# Side-chain recognition on a phage tail assembly protein

The surface covered by the binder was a largely helical face of a phage tail assembly protein from Aquibium sp. ELW1220, where alanines and larger nonpolar side chains lay among charged ones. A 93-residue minibinder rested against it through its first and fourth helices.

Target sequence: MARTVTINLREPIEHDGMVIAEVTVRSPKVRDLRAIDVEAGKDATEFDKGIVMASLLTGIPVEAVEEMGASDFAAVSEAVAGFMQAGAAPSSGAA

Starting binder sequence: DDDDDDDEIRRLKKETLFGLLRAILFAVREENRERPSEEIEELIEAIERVMKDPNPETFEAAKKKLKMFKDDENPFFRVMLKLVDVLEQLDDN

Predicted starting complex, target first:
Amino acid sequence: MARTVTINLREPIEHDGMVIAEVTVRSPKVRDLRAIDVEAGKDATEFDKGIVMASLLTGIPVEAVEEMGASDFAAVSEAVAGFMQAGAAPSSGAA
Amino acid sequence: DDDDDDDEIRRLKKETLFGLLRAILFAVREENRERPSEEIEELIEAIERVMKDPNPETFEAAKKKLKMFKDDENPFFRVMLKLVDVLEQLDDN
Repeated sequence: MARTVTINLREPIEHDGMVIAEVTVRSPKVRDLRAIDVEAGKDATEFDKGIVMASLLTGIPVEAVEEMGASDFAAVSEAVAGFMQAGAAPSSGAA
Repeated sequence: DDDDDDDEIRRLKKETLFGLLRAILFAVREENRERPSEEIEELIEAIERVMKDPNPETFEAAKKKLKMFKDDENPFFRVMLKLVDVLEQLDDN
């Protein structure tokens, strides 16, 4: 039910004195999607909203997400897209 | 969590996915700057058209270009294809 994807960072990042060598992306809930508008603000670009979503779903701060290597960010993005896709498992089409 | 939320959720998903797509496209542009390729330039243009005018023609053109790179070791193309696929599904509704 609650799906996660764990990604080993090719380029570990350092945040708050700790080395982060892997991140776990959790499946977004409706509240996470709505939090994007609130957290990013009304003037946020789509880019800003993408960064905020990645931050919310990995549990690491925006500042740390911005330190990720581009390849690692792409892997996180792929996981997020997979969770937003309806057809990965037998979806009844009804909630 | 029903019909009204479904329309808003679709909008929020599309906005998030476009944001992710734009961020990855930035990385692709940086790599293309270092190792220029006409095929990558055409891909970038196709993705930009999706972001400006998402419709069946722009989605199809972008997916066709991205599929040409599916065997590339670079994950950006695979991920962008996934993003475009999901955006197309959401836009079909």

All structures and binding outcomes here were predicted from modeled complexes, not measured. Every replacement was made in the binder, and each mutant was compared with the parent sequence, the best design up to that point.

## D5R, L20E, K82R and L83R

The model predicted that D5R, L20E, K82R and L83R together greatly weakened the interface. No reliable pose emerged. In the parent sequence, L20 of the first helix lay against target G50, F73, S77 and V80, and L83 of the fourth against target A81. Burying charges there was probably costly, although no replacement was tested alone.

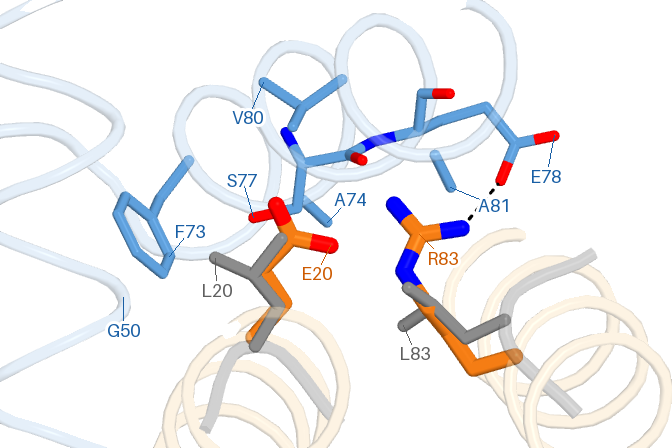
L20E and L83R near target G50, F73, V80 and A81, with old side chains gray, new ones orange and target residues blue. Throughout, dashed lines are the polar contacts of just the one model drawn; the text goes by what most predictions agree on, which may be fewer bonds.

## L12D, F18Y, F76L and V86F

With L12D, F18Y, F76L and V86F, the binder was expected to bind far less avidly. Position 12 lost target R34, position 18 drew away from target E46, position 76 kept only target A70, and position 86 lost target A81. Packing thus thinned on both helices.

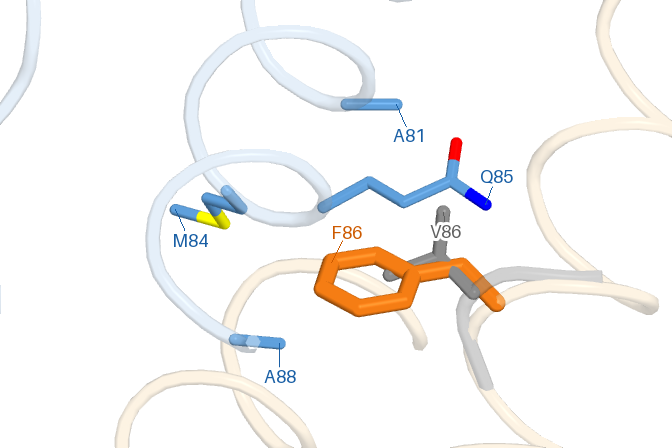
V86F beside target A81, M84 and Q85.

## L17Q

Adding L17Q made predicted binding much weaker. Glutamine occupied leucine's place against target A81 and M84, whose nonpolar side chains offered its amide no hydrogen bond to repay the likely cost of shedding water. Nearby, binder L20 also lost target F73.

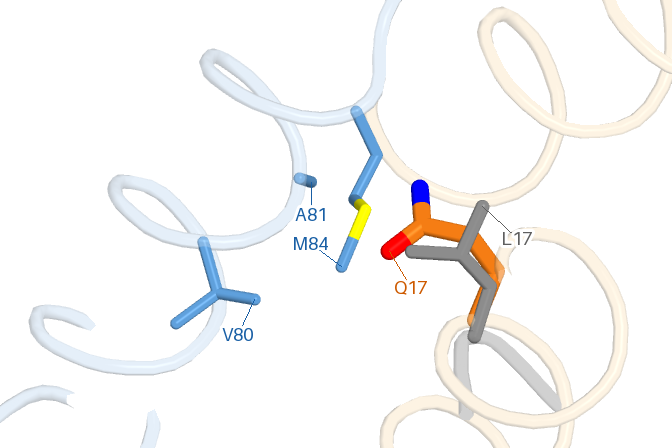
L17Q beside target V80, A81 and M84.

## F18W, G19A, R78Q and V86S

Introducing F18W, G19A, R78Q and V86S gave much looser computed binding. The complex could not be modeled with confidence. Glutamine could not reproduce the salt bridge from binder R78 to target E78, and serine offered less nonpolar surface than V86 had laid on target A81, but the cause remained unresolved.

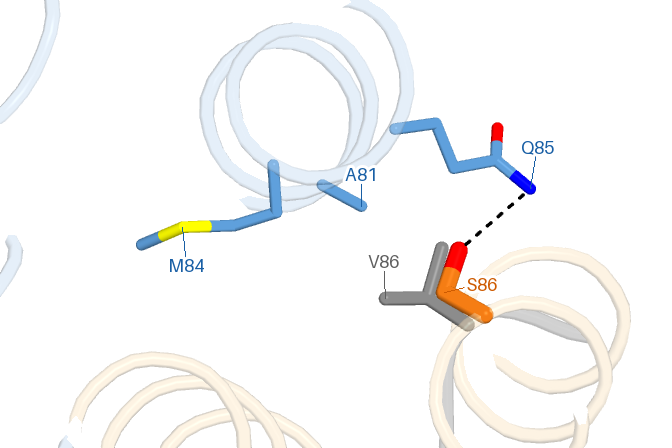
V86S near target A81, M84 and Q85.

## P75R

The binder bearing P75R was predicted to engage the target more tightly than the parent sequence did. Proline, early in the fourth helix, had only grazed target S71. Arginine formed a salt bridge with target D72, hydrogen-bonded to the backbone of target S71 and lay against target R10 and A75. Binder E73 and N74 also gained backbone hydrogen bonds to the target. These additions apparently outweighed the like charge of target R10, and P75R entered the parent sequence.

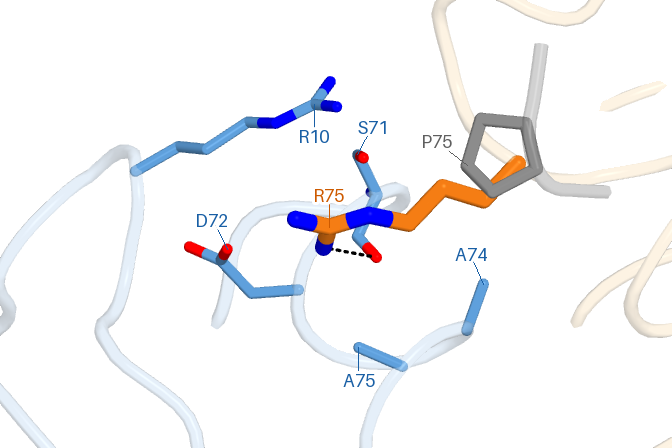
P75R among target R10, S71, D72 and A75.

## V86N

In the model, V86N weakened the interface sharply. Valine had touched target A81 and Q85, whereas asparagine kept only Q85. Since phenylalanine had also lost A81, and the serine mutant had fared poorly, a compact nonpolar side chain seemed to suit this position.

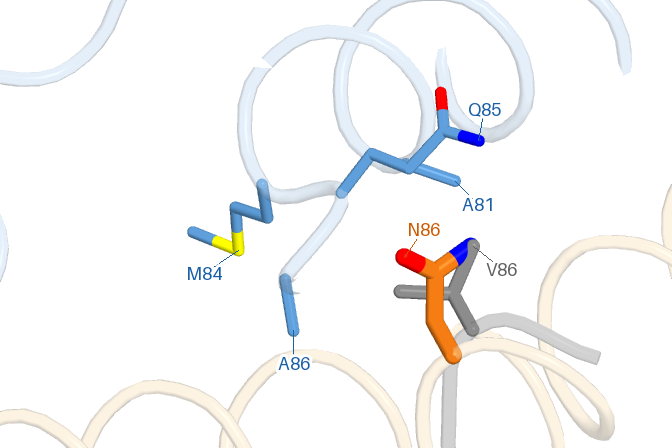
V86N beside target A81, M84 and Q85.

## R75L

With R75L, the binder appeared in the model to bind less avidly. Leucine rested on target S71 and A74 but gave up the salt bridge to target D72 and the hydrogen bond to the target backbone. Arginine's value therefore probably lay in its polar tip.

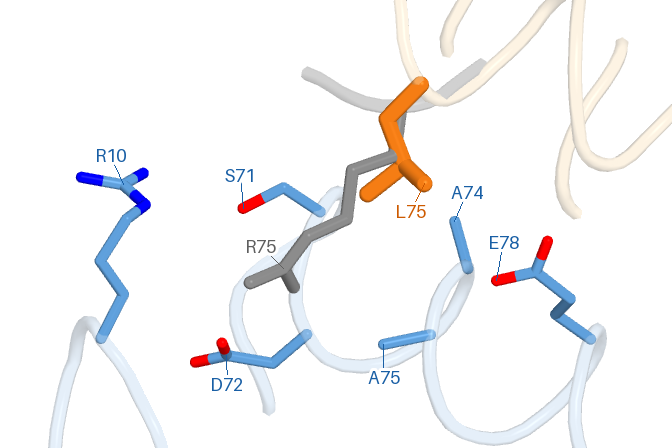
R75L near target R10, S71, D72 and A74.

## A27V, R78P, K82R and N93D

Adding A27V, R78P, K82R and N93D was expected to make binding far weaker. Valine reached target A70, but position 78 lost its salt bridge to target E78, and position 82 lost its hydrogen bond to target Q85. Position 93 stayed clear of the target. Proline may also have distorted the fourth helix, since binder R75 parted from target D72.

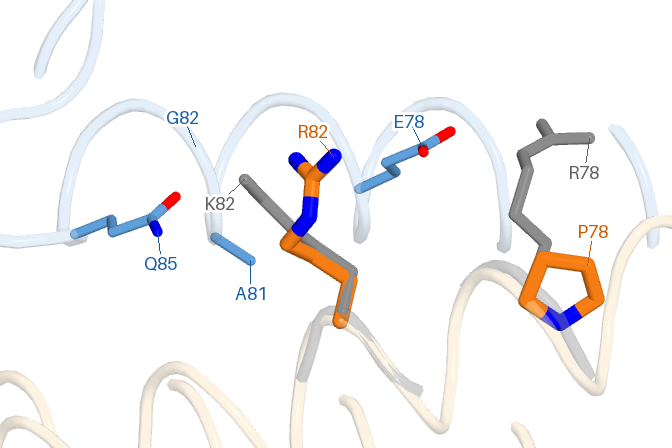
K82R and R78P near target E78, A81 and Q85.

## L83M

When L83M was introduced, predicted binding became looser. Both leucine and methionine merely brushed target S77 and A81, so local contacts did not explain the result. Farther along the interface, binder R75 lost its salt bridge to target D72.

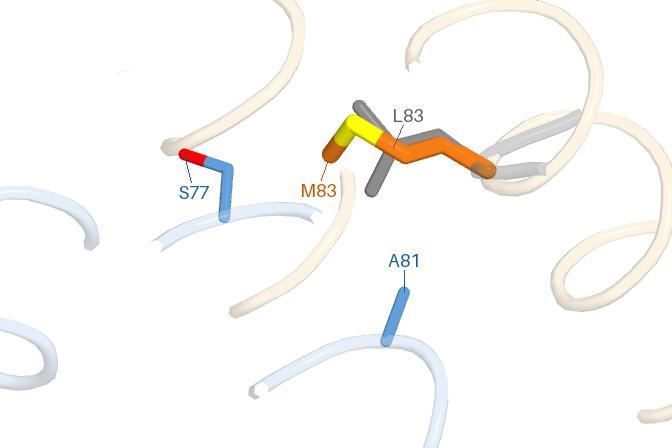
L83M beside target S77 and A81.

## V79H

The binder bearing V79H was computed to engage the target much less tightly than the parent sequence did. Valine had sat against target A74, S77 and E78. Histidine gained target A75 and a hydrogen bond to target E78, but lost target S77. A larger, polar ring probably fitted poorly where the helices approached closely.

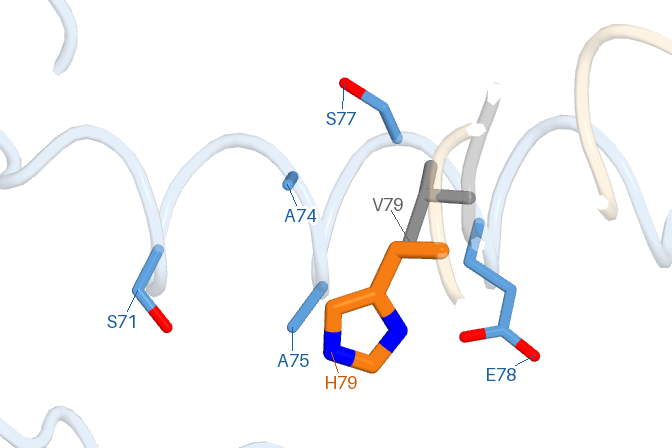
V79H against target A74, A75, S77 and E78.

## T16L, G19V, R22E and Q89L

According to the model, T16L, G19V, R22E and Q89L greatly weakened the interface. L16 added target L33 and V80 to its neighbors and V19 reached target K49, but binder L20 lost target G50 and F73. R22E turned a salt bridge with target E46 into a meeting of like charges, a plausible penalty. L89 made no lasting contact.

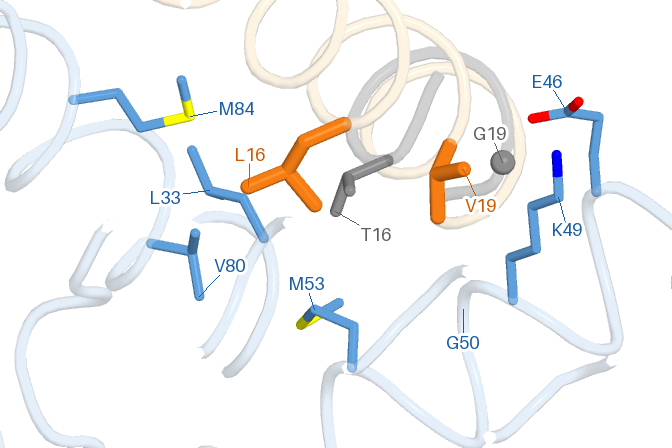
T16L and G19V near target L33, K49, M53 and V80.

## L12F, T16L, L20W and I24M

With L12F, T16L, L20W and I24M, the binder was predicted to bind far less avidly. No dependable pose was found. These positions lined the first helix's contact face, running from target L33 to target F73, and the added bulk, particularly tryptophan's, may have exceeded the available room.

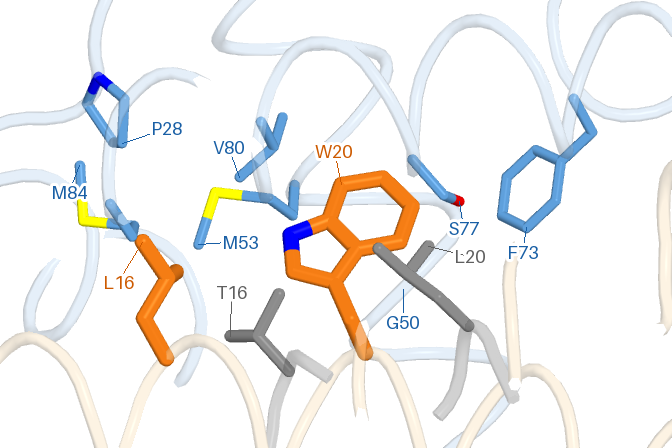
L20W and T16L near target G50, M53, F73 and V80.

## G19Y, A23Y, R75I and R78H

Adding G19Y, A23Y, R75I and R78H made modeled binding weaker. Y19 hydrogen-bonded to target D37, and Y23 extended its packing to target A70. However, I75 gave up the salt bridge to target D72, H78 kept a hydrogen bond in place of the bridge to target E78, and binder E15 lost its bridge to target K49. The new aromatic contacts apparently did not compensate.

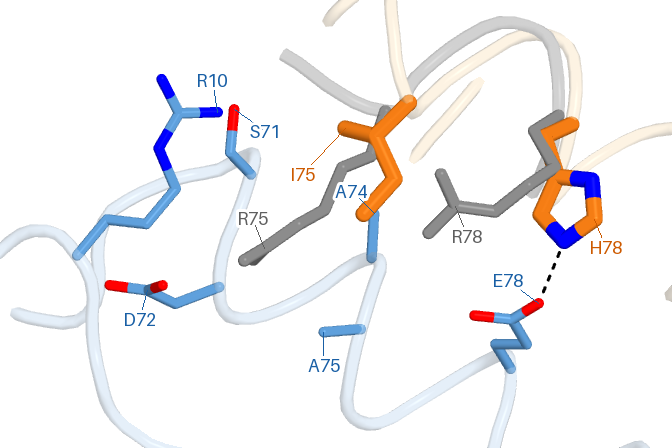
R75I and R78H near target R10, S71, D72 and E78.

## T16P

Introducing T16P gave far looser predicted binding. The mutant had no trustworthy pose. Threonine had lain against target M53 and M84 from within the first helix, where proline, lacking a backbone amide hydrogen, probably disrupted the helical geometry.

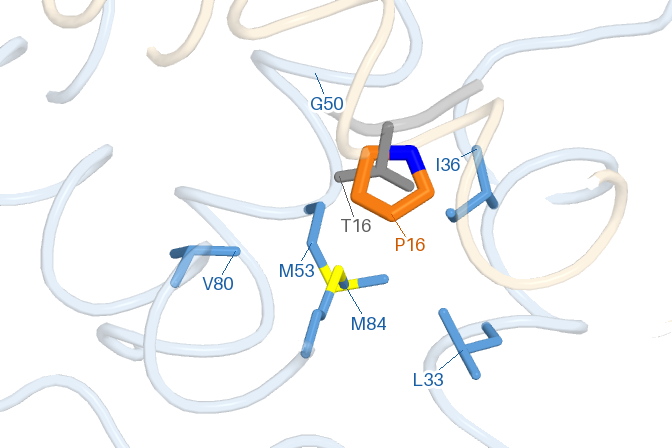
T16P laid onto the parent sequence's pose, near target L33, M53 and M84.

## E15M, L20Y, N74G and N93A

The binder bearing E15M, L20Y, N74G and N93A was expected to engage the target much less tightly than the parent sequence did. M15 forfeited the salt bridge to target K49, and G74 lost hold of target S71. Y20 traded target G50 for M53 and hydrogen-bonded to the backbone of target A54, yet binder R75 lost its own backbone partner. Position 93 remained out of contact, and no single cause could be isolated.

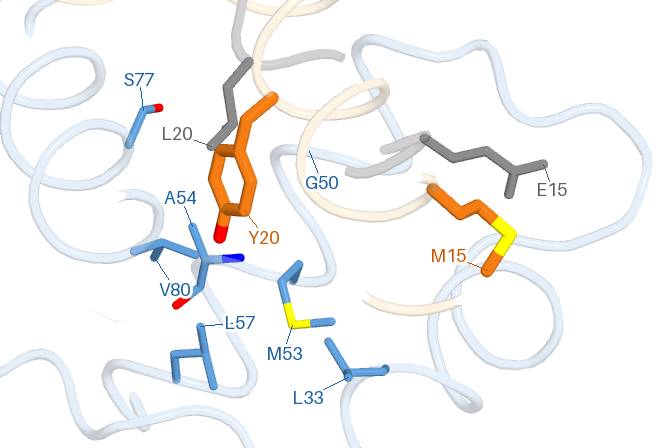
L20Y and E15M with target G50, M53, A54 and V80.

## I24M

The model indicated that I24M severely weakened the interface. Methionine touched target F73 and A74 just as isoleucine had, while binder E73 and N74 lost their target contacts. The local contacts left so large an effect unexplained, though the branched, less flexible isoleucine may have fitted better.

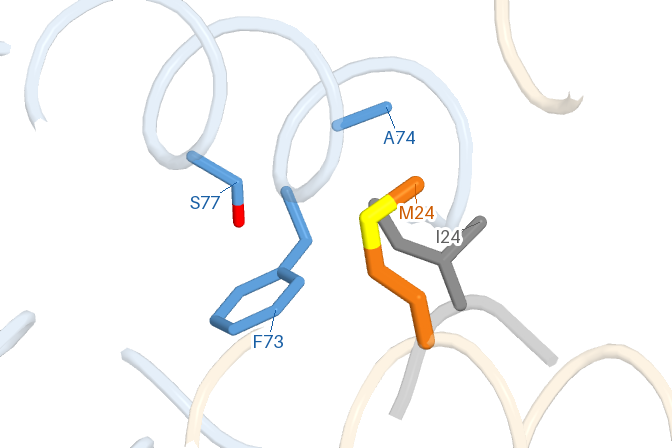
I24M beside target F73, A74 and S77.

## L12Q, E15Q, L17F and A27L

With L12Q, E15Q, L17F and A27L, the binder was computed to bind much less avidly. Q12 withdrew from target L33 and R34, and Q15 reduced the salt bridge with target K49 to a hydrogen bond. F17 exchanged target A81 for V80, and L27 reached target A70. Binder L20 lost target F73 and S77, suggesting that the helix had been displaced.

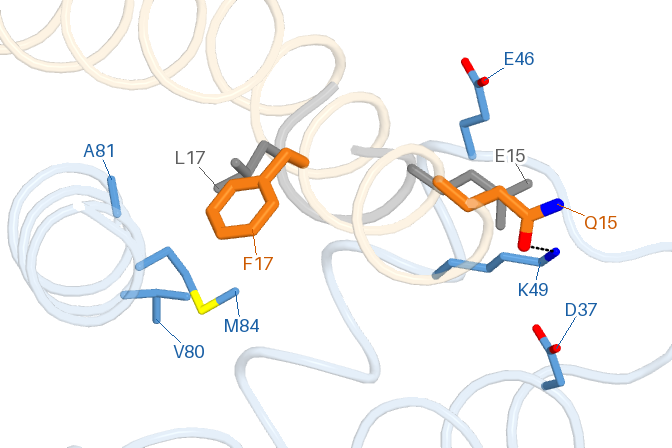
L17F and E15Q near target K49, V80, A81 and M84.

## T16I, L20M, A23I and F76E

Adding T16I, L20M, A23I and F76E made predicted binding tighter. I16 kept target M53 and M84 and gained I36. M20 exchanged target G50 for M53 and A54, while I23 added target G50 and I51 to F47 and F73. E76 lay against target A70 and S71, losing A74. Fuller nonpolar packing along the first helix probably outweighed the loss of target contacts by binder E73 and N74. No replacement could be credited alone, and all were retained.

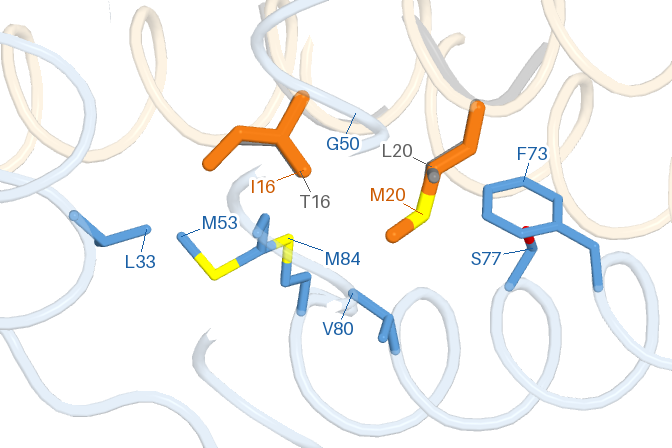
L20M and T16I among target G50, M53, F73, V80 and M84.

## The final design

The best design combined T16I, L20M, A23I, P75R and F76E. Its interface was modeled with confidence, and its predicted binding far surpassed that of the starting binder.

Final binder sequence: DDDDDDDEIRRLKKEILFGMLRIILFAVREENRERPSEEIEELIEAIERVMKDPNPETFEAAKKKLKMFKDDENREFRVMLKLVDVLEQLDDN

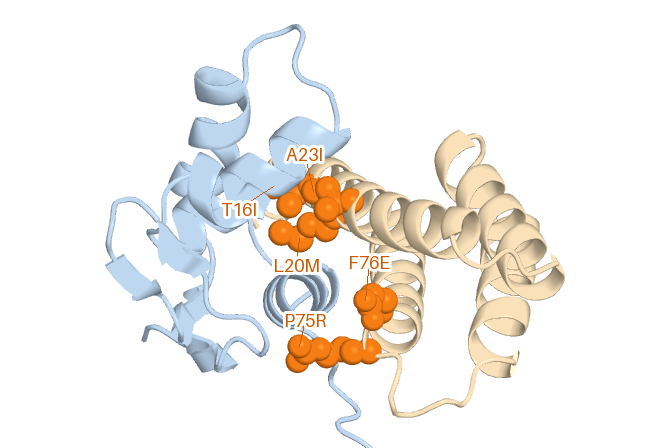
The final complex, with the target pale blue, the binder pale orange and side chains that differed from the start as orange spheres.

## What the target asked of a binder

The predictions favored a nonpolar ridge on the binder's first helix, with I16, L17, M20, I23 and I24 covering the target's surface around F47, M53, F73, V80 and M84. Aliphatic side chains and methionine suited this ridge, although position 24 preferred isoleucine to methionine. On the fourth helix, the model favored compact valines at 79 and 86, against target A74 and Q85 respectively, and leucine over methionine at 83.

Around this core, the predictions favored complementary charges. The clearest case was binder R75 with target D72. Binder E15, R22 and R78 paired with target K49, E46 and E78 respectively, though these were changed only alongside other replacements.

The model disfavored polar replacements at 17, 79 and 86 and proline within the first helix. Mutants with a charge or an aromatic ring at 20, or with proline at 78, also fared poorly, but only in combinations. Added contacts were often insufficient, and the favored designs extended their packing while keeping the surrounding salt bridges to target E46, K49 and E78.